# Designing a minibinder for a Bacillus DUF3221 protein

The surface this binder covered was a patch of β-strands and the loops beside them, one rich in acidic residues with a proline in its midst. It belongs to a DUF3221 domain-containing protein from Bacillus sp. FJAT-22090.

Target sequence: MKKISWMKRFVITLLITLFALSGCNPFNSNDIEGSIYKIGENSIKIEVFGDDPEAEYPAYEIFINDDTVFEGTKDGFGELEVGDNVEVWVENKEADEKIAKKISVFVINS

The binder was a helical protein of 75 residues that faced the target with its third and fourth helices.

Starting design: SLAALLALLNKKNNTSEDVQRIIRAFSRSQSAELRDLAARTARKLKEVDQIQDLDVRRYFYQRLAQIMKKAFAAQ

In silico complex, binder last:
Amino acid sequence: MKKISWMKRFVITLLITLFALSGCNPFNSNDIEGSIYKIGENSIKIEVFGDDPEAEYPAYEIFINDDTVFEGTKDGFGELEVGDNVEVWVENKEADEKIAKKISVFVINS
Amino acid sequence: SLAALLALLNKKNNTSEDVQRIIRAFSRSQSAELRDLAARTARKLKEVDQIQDLDVRRYFYQRLAQIMKKAFAAQ
Repeated sequence: MKKISWMKRFVITLLITLFALSGCNPFNSNDIEGSIYKIGENSIKIEVFGDDPEAEYPAYEIFINDDTVFEGTKDGFGELEVGDNVEVWVENKEADEKIAKKISVFVINS
Repeated sequence: SLAALLALLNKKNNTSEDVQRIIRAFSRSQSAELRDLAARTARKLKEVDQIQDLDVRRYFYQRLAQIMKKAFAAQ
């Protein structure tokens, strides 16, 4: 009984460690990651650029409301600036009009 | 120096000169990938420097620096 319980704790700990090491975190997956190129009255426009400086890239307009949660280095819509890097979680990925559930502002560190 | 390059790559408000300095550093890299990226970024920078809207131009300087930063981190 004690041997079996100790082995279960060891296996559970190992599995948690393996998940942490792999970096698999589906709960924290963003829907869109990009950079703000324009700020409207209650929206932002973000560009999702890739690795080619000469290419054209998709852009999205993301609407913000009173329920939108802000994280990271900034705490609200009024603090957002052109050039900010953001991760966005939208209410409905299939909708033509995307409404932000959460916006996380991040800074790329050395 | 590596420290100077890292400071440029982490700079928040990039200018044309900042981007040019990163391009020069990447052009001297042992990585063919970084040298190619430097050449492509240099071509785009000429276009960006002609953008009249200052806010849009500043956005593109930052975009170029971020692309180069991602490529550097992938080495």

Every structure and binding outcome here came from computation, not measurement. Each step made one or more swaps in the working design, the best binder so far, and was compared with it. Residues belong to the binder unless marked as the target's.

1. The first step combined S1P, E17D, T41V and Q62M. S1 and E17 had no steady target contact, T41 grazed target P53, and Q62 hydrogen-bonded to the backbone of target G83. The swaps made predicted binding stronger and were kept. V41 now packed against target P53, while M62 only brushed target V82 and G83. Q66 lost its hydrogen bond to target N85, and K69 its packing on target I108. Better nonpolar contact with the proline may have outweighed those losses, though no swap was tested alone.

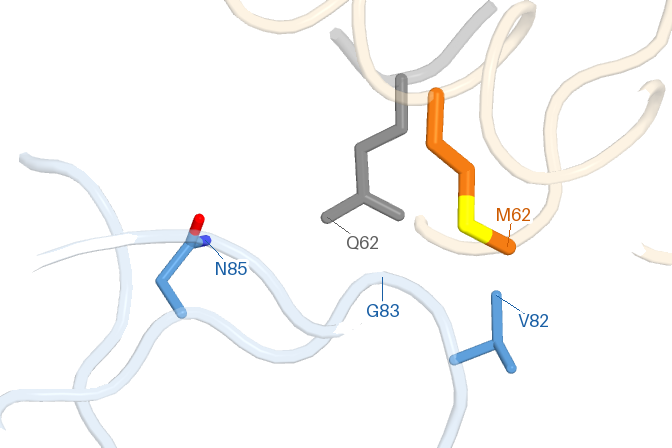
Q62M beside target V82, G83 and N85, with the old side chain in gray, the new one in orange and target residues in blue. The close-ups each come from a single predicted structure, whose polar contacts are dashed; the text counts only contacts that most of the models share.

2. L64A shortened a helix 4 leucine that had rested on target P53. With this swap, binding was predicted to be better, and it stayed. A64 made no lasting contact with the target, so the contacts did not explain the gain. Perhaps the smaller side chain left its neighbours more room around the proline.

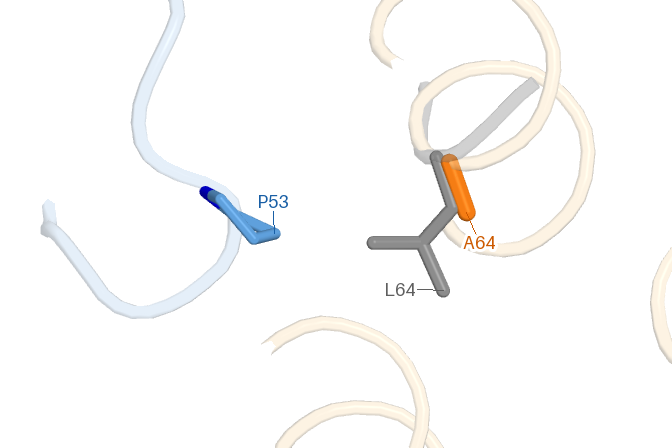
L64A next to target P53.

3. R43Q, K44R, D53G and R63Q came together. R43 had formed a salt bridge with target E54, K44 had lain against target P53 and E54, and the binder's D53 had paired with target K38. R63 had bridged to target E47 and hydrogen-bonded to the backbone of target P53. Under these swaps, modelled binding was far worse, and they were dropped. The binder could not be placed reliably, plausibly because so much charge pairing vanished at once.

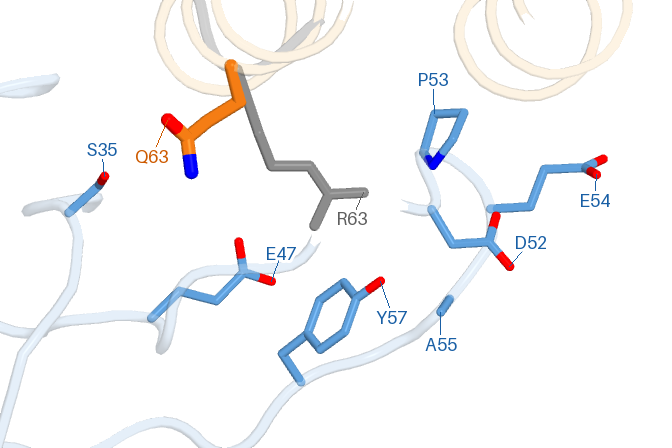
R63Q overlaid on the earlier design's pose, near target E47, P53 and Y57.

4. Next came L37A, R63Q, Q66R and K69Y. L37 had leaned on target P53, R63 had paired with target E47, Q66 had touched target I108, and K69 had skimmed target N109. The set made predicted binding much weaker and was discarded. No convincing pose emerged. Less cover for the proline and the missing charge at position 63 were both reasonable suspects.

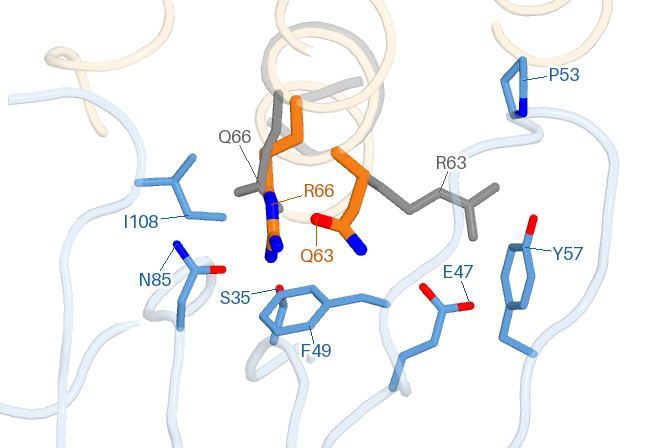
R63Q and Q66R overlaid on the earlier pose, near target E47, F49, N85 and I108.

5. Q66R was then tried alone, replacing the helix 4 glutamine that lay against target I108. With it, binding was expected to be better, and it joined the working design. R66 packed against target F49 as well as I108, and R63 gained a hydrogen bond to the backbone of target A55. Arginine's longer chain probably covered more of this nonpolar patch. The result also suggested that step 4's trouble lay in its other swaps.

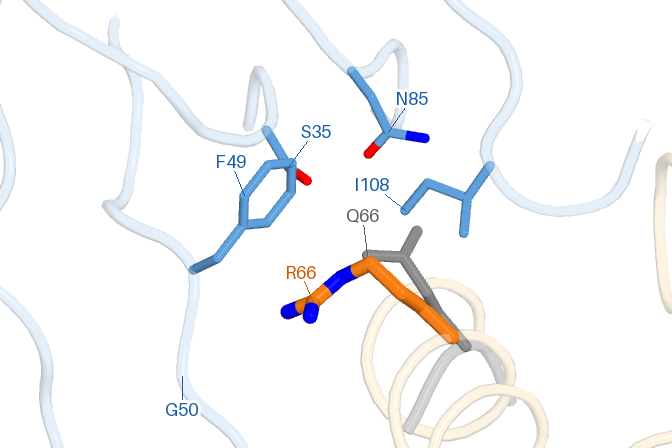
Q66R beside target F49, N85 and I108.

6. R40W replaced a helix 3 arginine that had formed a salt bridge with target D52 and lain across target P53 and E54. Under R40W, computed binding was far worse, so R40 stayed. The model no longer settled on a bound arrangement. Tryptophan offers plenty of surface, but it is rigid and uncharged, and this acidic loop seemed to prefer a flexible, positive partner.

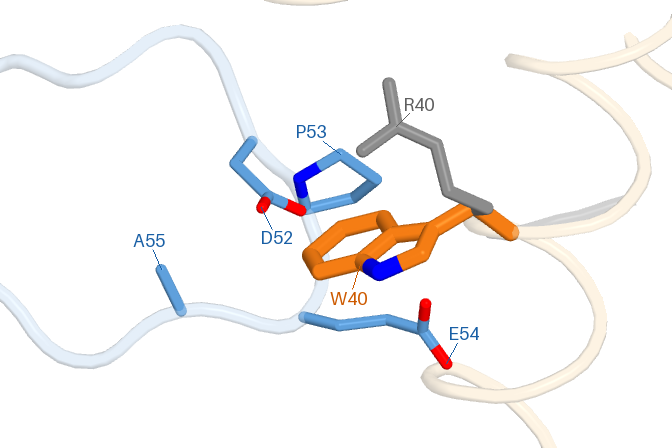
R40W overlaid on the earlier pose, by target D52, P53, E54 and A55.

7. This step made R43Y, I67H and K69T. R43 had paired with target E54, I67 had rested on target D51 and P53, and K69 had only just reached target N109. The swaps made predicted binding weaker and were not kept. Y43 merely grazed target E54, H67 kept the isoleucine's partners, and T69 had no steady contact. K44 gained a salt bridge to target E56, while K70 stopped packing against target D51. Losing the R43 salt bridge was one likely cost.

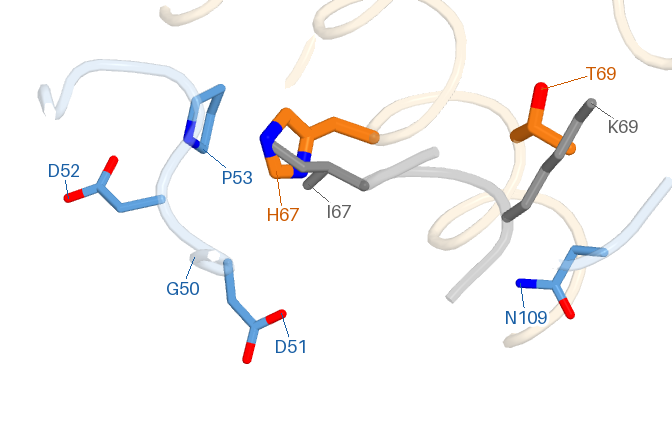
I67H and K69T with target D51, P53 and N109.

8. K12L, Y59L, R66N and I67Y followed. K12 had brushed target V107, while Y59 had spread over target S35, I36, Y37, E47 and V82 and hydrogen-bonded to that glutamate. R66 had covered target F49 and I108, and I67 target D51 and P53. With these swaps, binding was predicted to be much poorer, and they were set aside. There was no dependable pose to inspect. Leucine lacks tyrosine's broad ring and hydroxyl, which may have mattered, but the other swaps could have contributed.

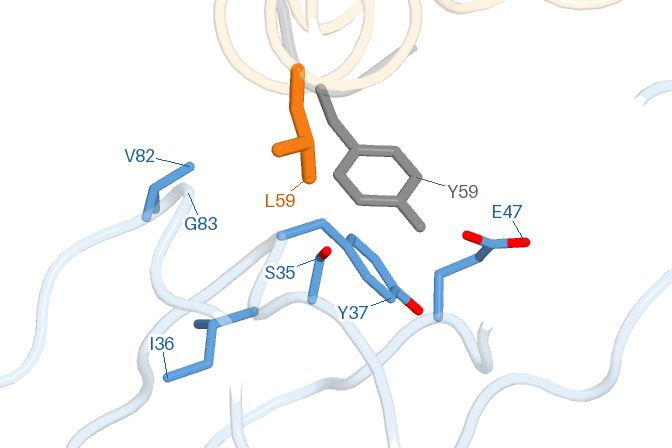
Y59L among target S35, I36, Y37, E47 and V82.

9. V41L, R43Y and R63H changed the valine on target P53 and the arginines paired with target E54 and E47. R63 had also bonded to the backbone of target P53 and A55. Under this trio, modelled binding was far worse, and the working design stood. The binder's position became uncertain. Since a pose had survived R43Y in step 7, suspicion fell more on the bulkier leucine or on histidine, which is shorter than arginine and mostly neutral.

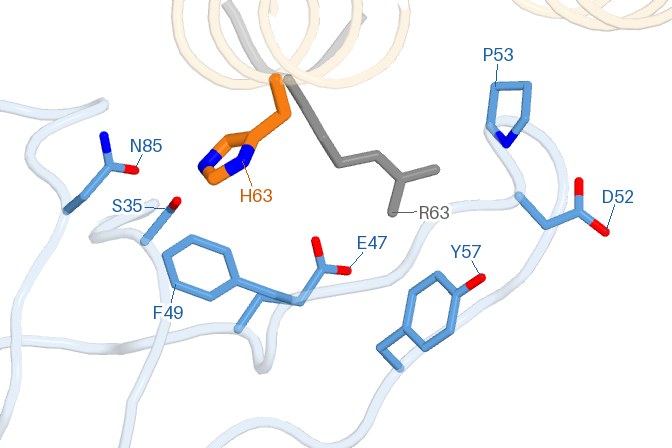
R63H overlaid on the earlier pose, near target E47, F49, P53 and Y57.

10. L37M, A65V and I67R were made together. L37 had sat on target P53, A65 had no regular target contact, and I67 had touched target D51 and P53. The swaps made predicted binding stronger, and all were carried forward. M37 stayed on the proline, and V65 still had no steady partner. R67 packed along target G50, D51 and P53 and hydrogen-bonded to the backbone of target G50 and D52. R63 added packing on target E47, and R66 traded target F49 and I108 for hydrogen bonds to target N85 and the backbone of target G83. Arginine suits a loop rich in carbonyls and negative charge, making I67R an appealing but unisolated explanation.

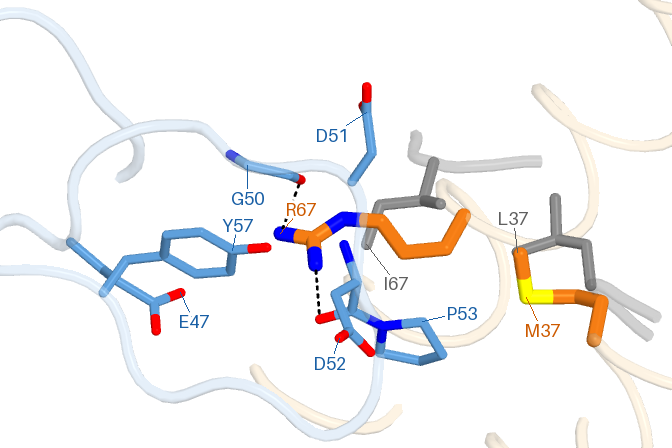
I67R and L37M around target G50, D51, D52 and P53.

11. D55I, Y59I and F60K altered the start of helix 4. D55 had lain against target V82, Y59 had covered the strands around target Y37 and E47, and F60 had lightly touched target E47. With these changes, binding was expected to be far poorer, and none was kept. No trustworthy pose was found. As in step 8, the tyrosine had given way to an aliphatic residue, hinting that its ring or hydroxyl mattered.

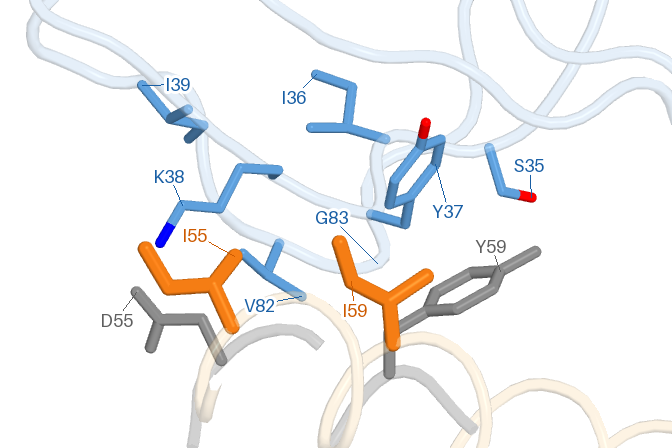
Y59I and D55I overlaid on the earlier pose, near target S35, Y37, K38 and V82.

12. M37K changed only the helix 3 methionine resting on target P53. Under M37K, computed binding was far worse, and methionine remained. The complex lost its well-defined arrangement. Leucine and methionine had both served here, so the position appeared to need a nonpolar side chain against the proline, even with acidic target residues close by.

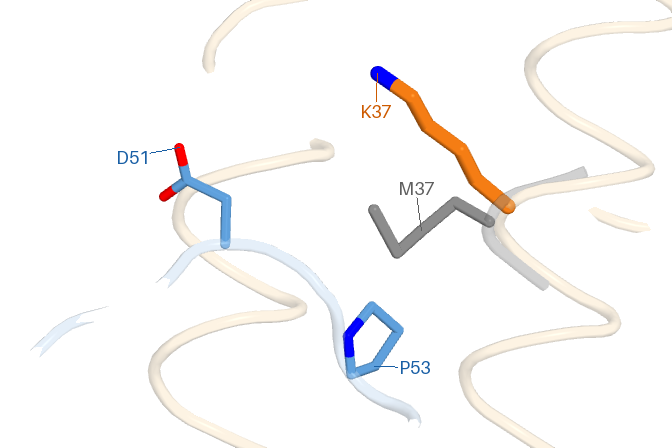
M37K overlaid on the earlier pose, beside target D51 and P53.

13. This step combined V41L, D55N, R63Q and R67A. V41 had touched target P53, and D55 target V82. R63 had paired with target E47, and both arginines had bonded to the backbone of the target's acidic loop. The combination made predicted binding much weaker and was dropped. The binder had no clear placement, possibly because neither glutamine nor alanine could reproduce the arginines' hold on the loop.

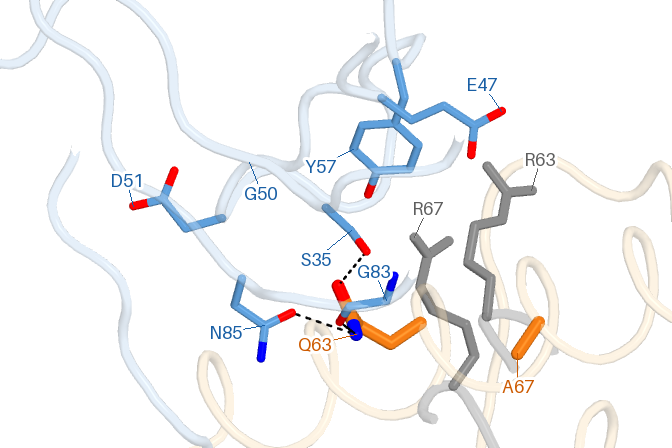
R63Q and R67A with target E47, G50, D51 and Y57.

14. V56A trimmed a helix 4 valine that had made only glancing contact with target Y37 and K38. With this swap, binding was predicted to be much poorer, so V56 was retained. A56 had no steady target contact, but so small a loss hardly explained the drop. The valine may have supported the binder's own packing or sheltered the edge of the interface.

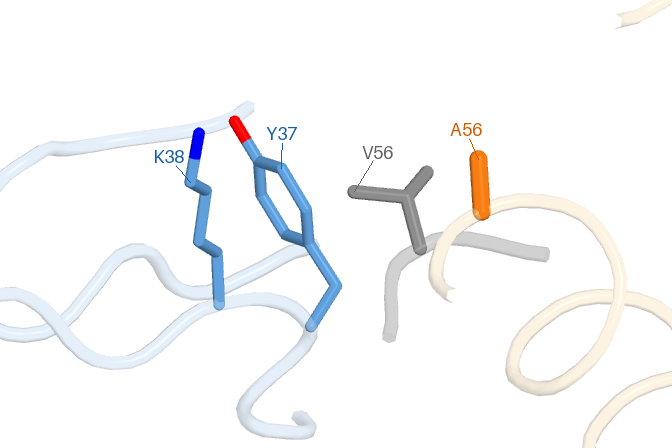
V56A beside target Y37 and K38.

15. K44N, M62N and R63Q put amides at three interface positions. K44 had lain on target P53 and E54, M62 on target G83, and R63 had linked target E47 to the acidic loop's backbone. Under these swaps, modelled binding was far worse, and they were discarded. As with every variant lacking R63, no reliable pose appeared. That pattern implicated the arginine, although it was never changed alone.

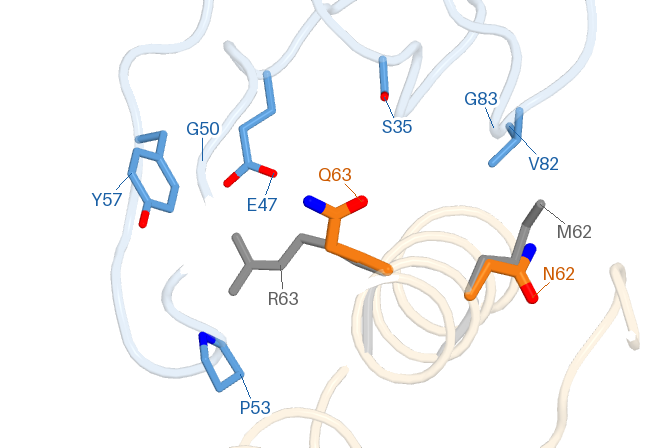
R63Q and M62N overlaid on the earlier pose, near target E47, P53, V82 and G83.

16. R67N replaced the arginine that had packed along target G50, D51 and P53 and bonded to the backbone of target G50 and D52. It made predicted binding much weaker, and R67 stayed. The variant could not be positioned with confidence. Isoleucine had served here without side-chain hydrogen bonds, so asparagine probably fell short by offering neither its nonpolar packing nor arginine's reach and charge.

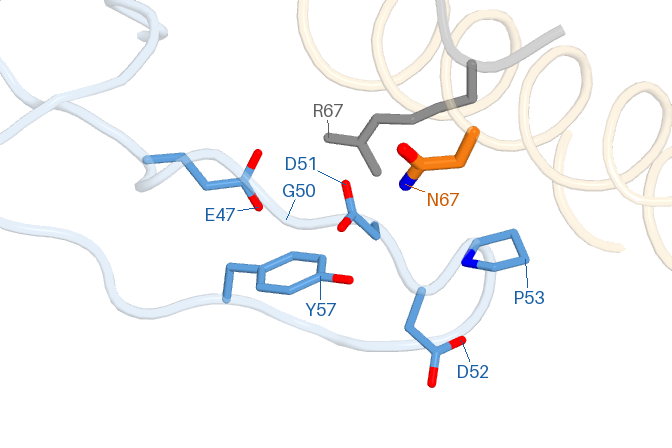
R67N beside target G50, D51, D52 and P53.

The best design overall was the one from step 10, carrying S1P, E17D, L37M, T41V, Q62M, L64A, A65V, Q66R and I67R. Its predicted binding was far better than the starting design's, and its interface was modelled with confidence.

Final design: PLAALLALLNKKNNTSDDVQRIIRAFSRSQSAELRDMAARVARKLKEVDQIQDLDVRRYFYMRAVRRMKKAFAAQ

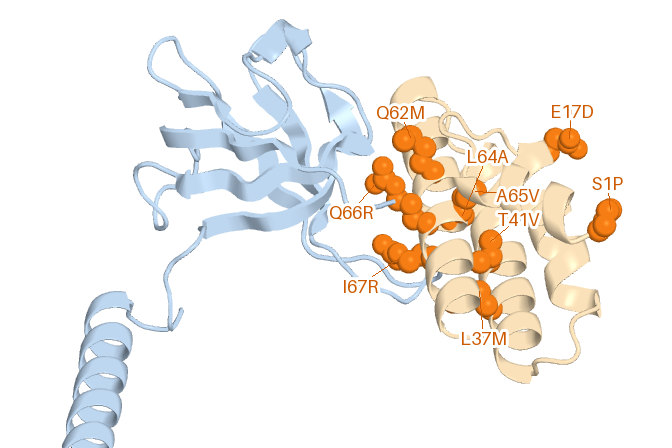
The final complex, with the target in pale blue, the binder in pale orange and side chains that differ from the start as orange spheres.

The predictions favored a binder that met target P53 with nonpolar side chains and the surrounding acids with long, positive ones. M37 and V41 covered the proline, with K44 alongside, while R40, R43 and K70 paired with target D52, E54 and D51, respectively. R63 bridged to target E47 and, like R67, hydrogen-bonded to the loop's backbone. On the strands, Y59 supplied a broad ring and a hydroxyl, R66 reached target N85, and the binder's D53 paired with target K38.

Single swaps gave the firmest guidance, favoring arginine at 40, 66 and 67, alanine over leucine at 64, and valine over alanine at 56. They argued against lysine at 37, tryptophan at 40 and a short amide at 67. The predictions also favored leaving Y59 and R63 in place, though that evidence came only from combined swaps.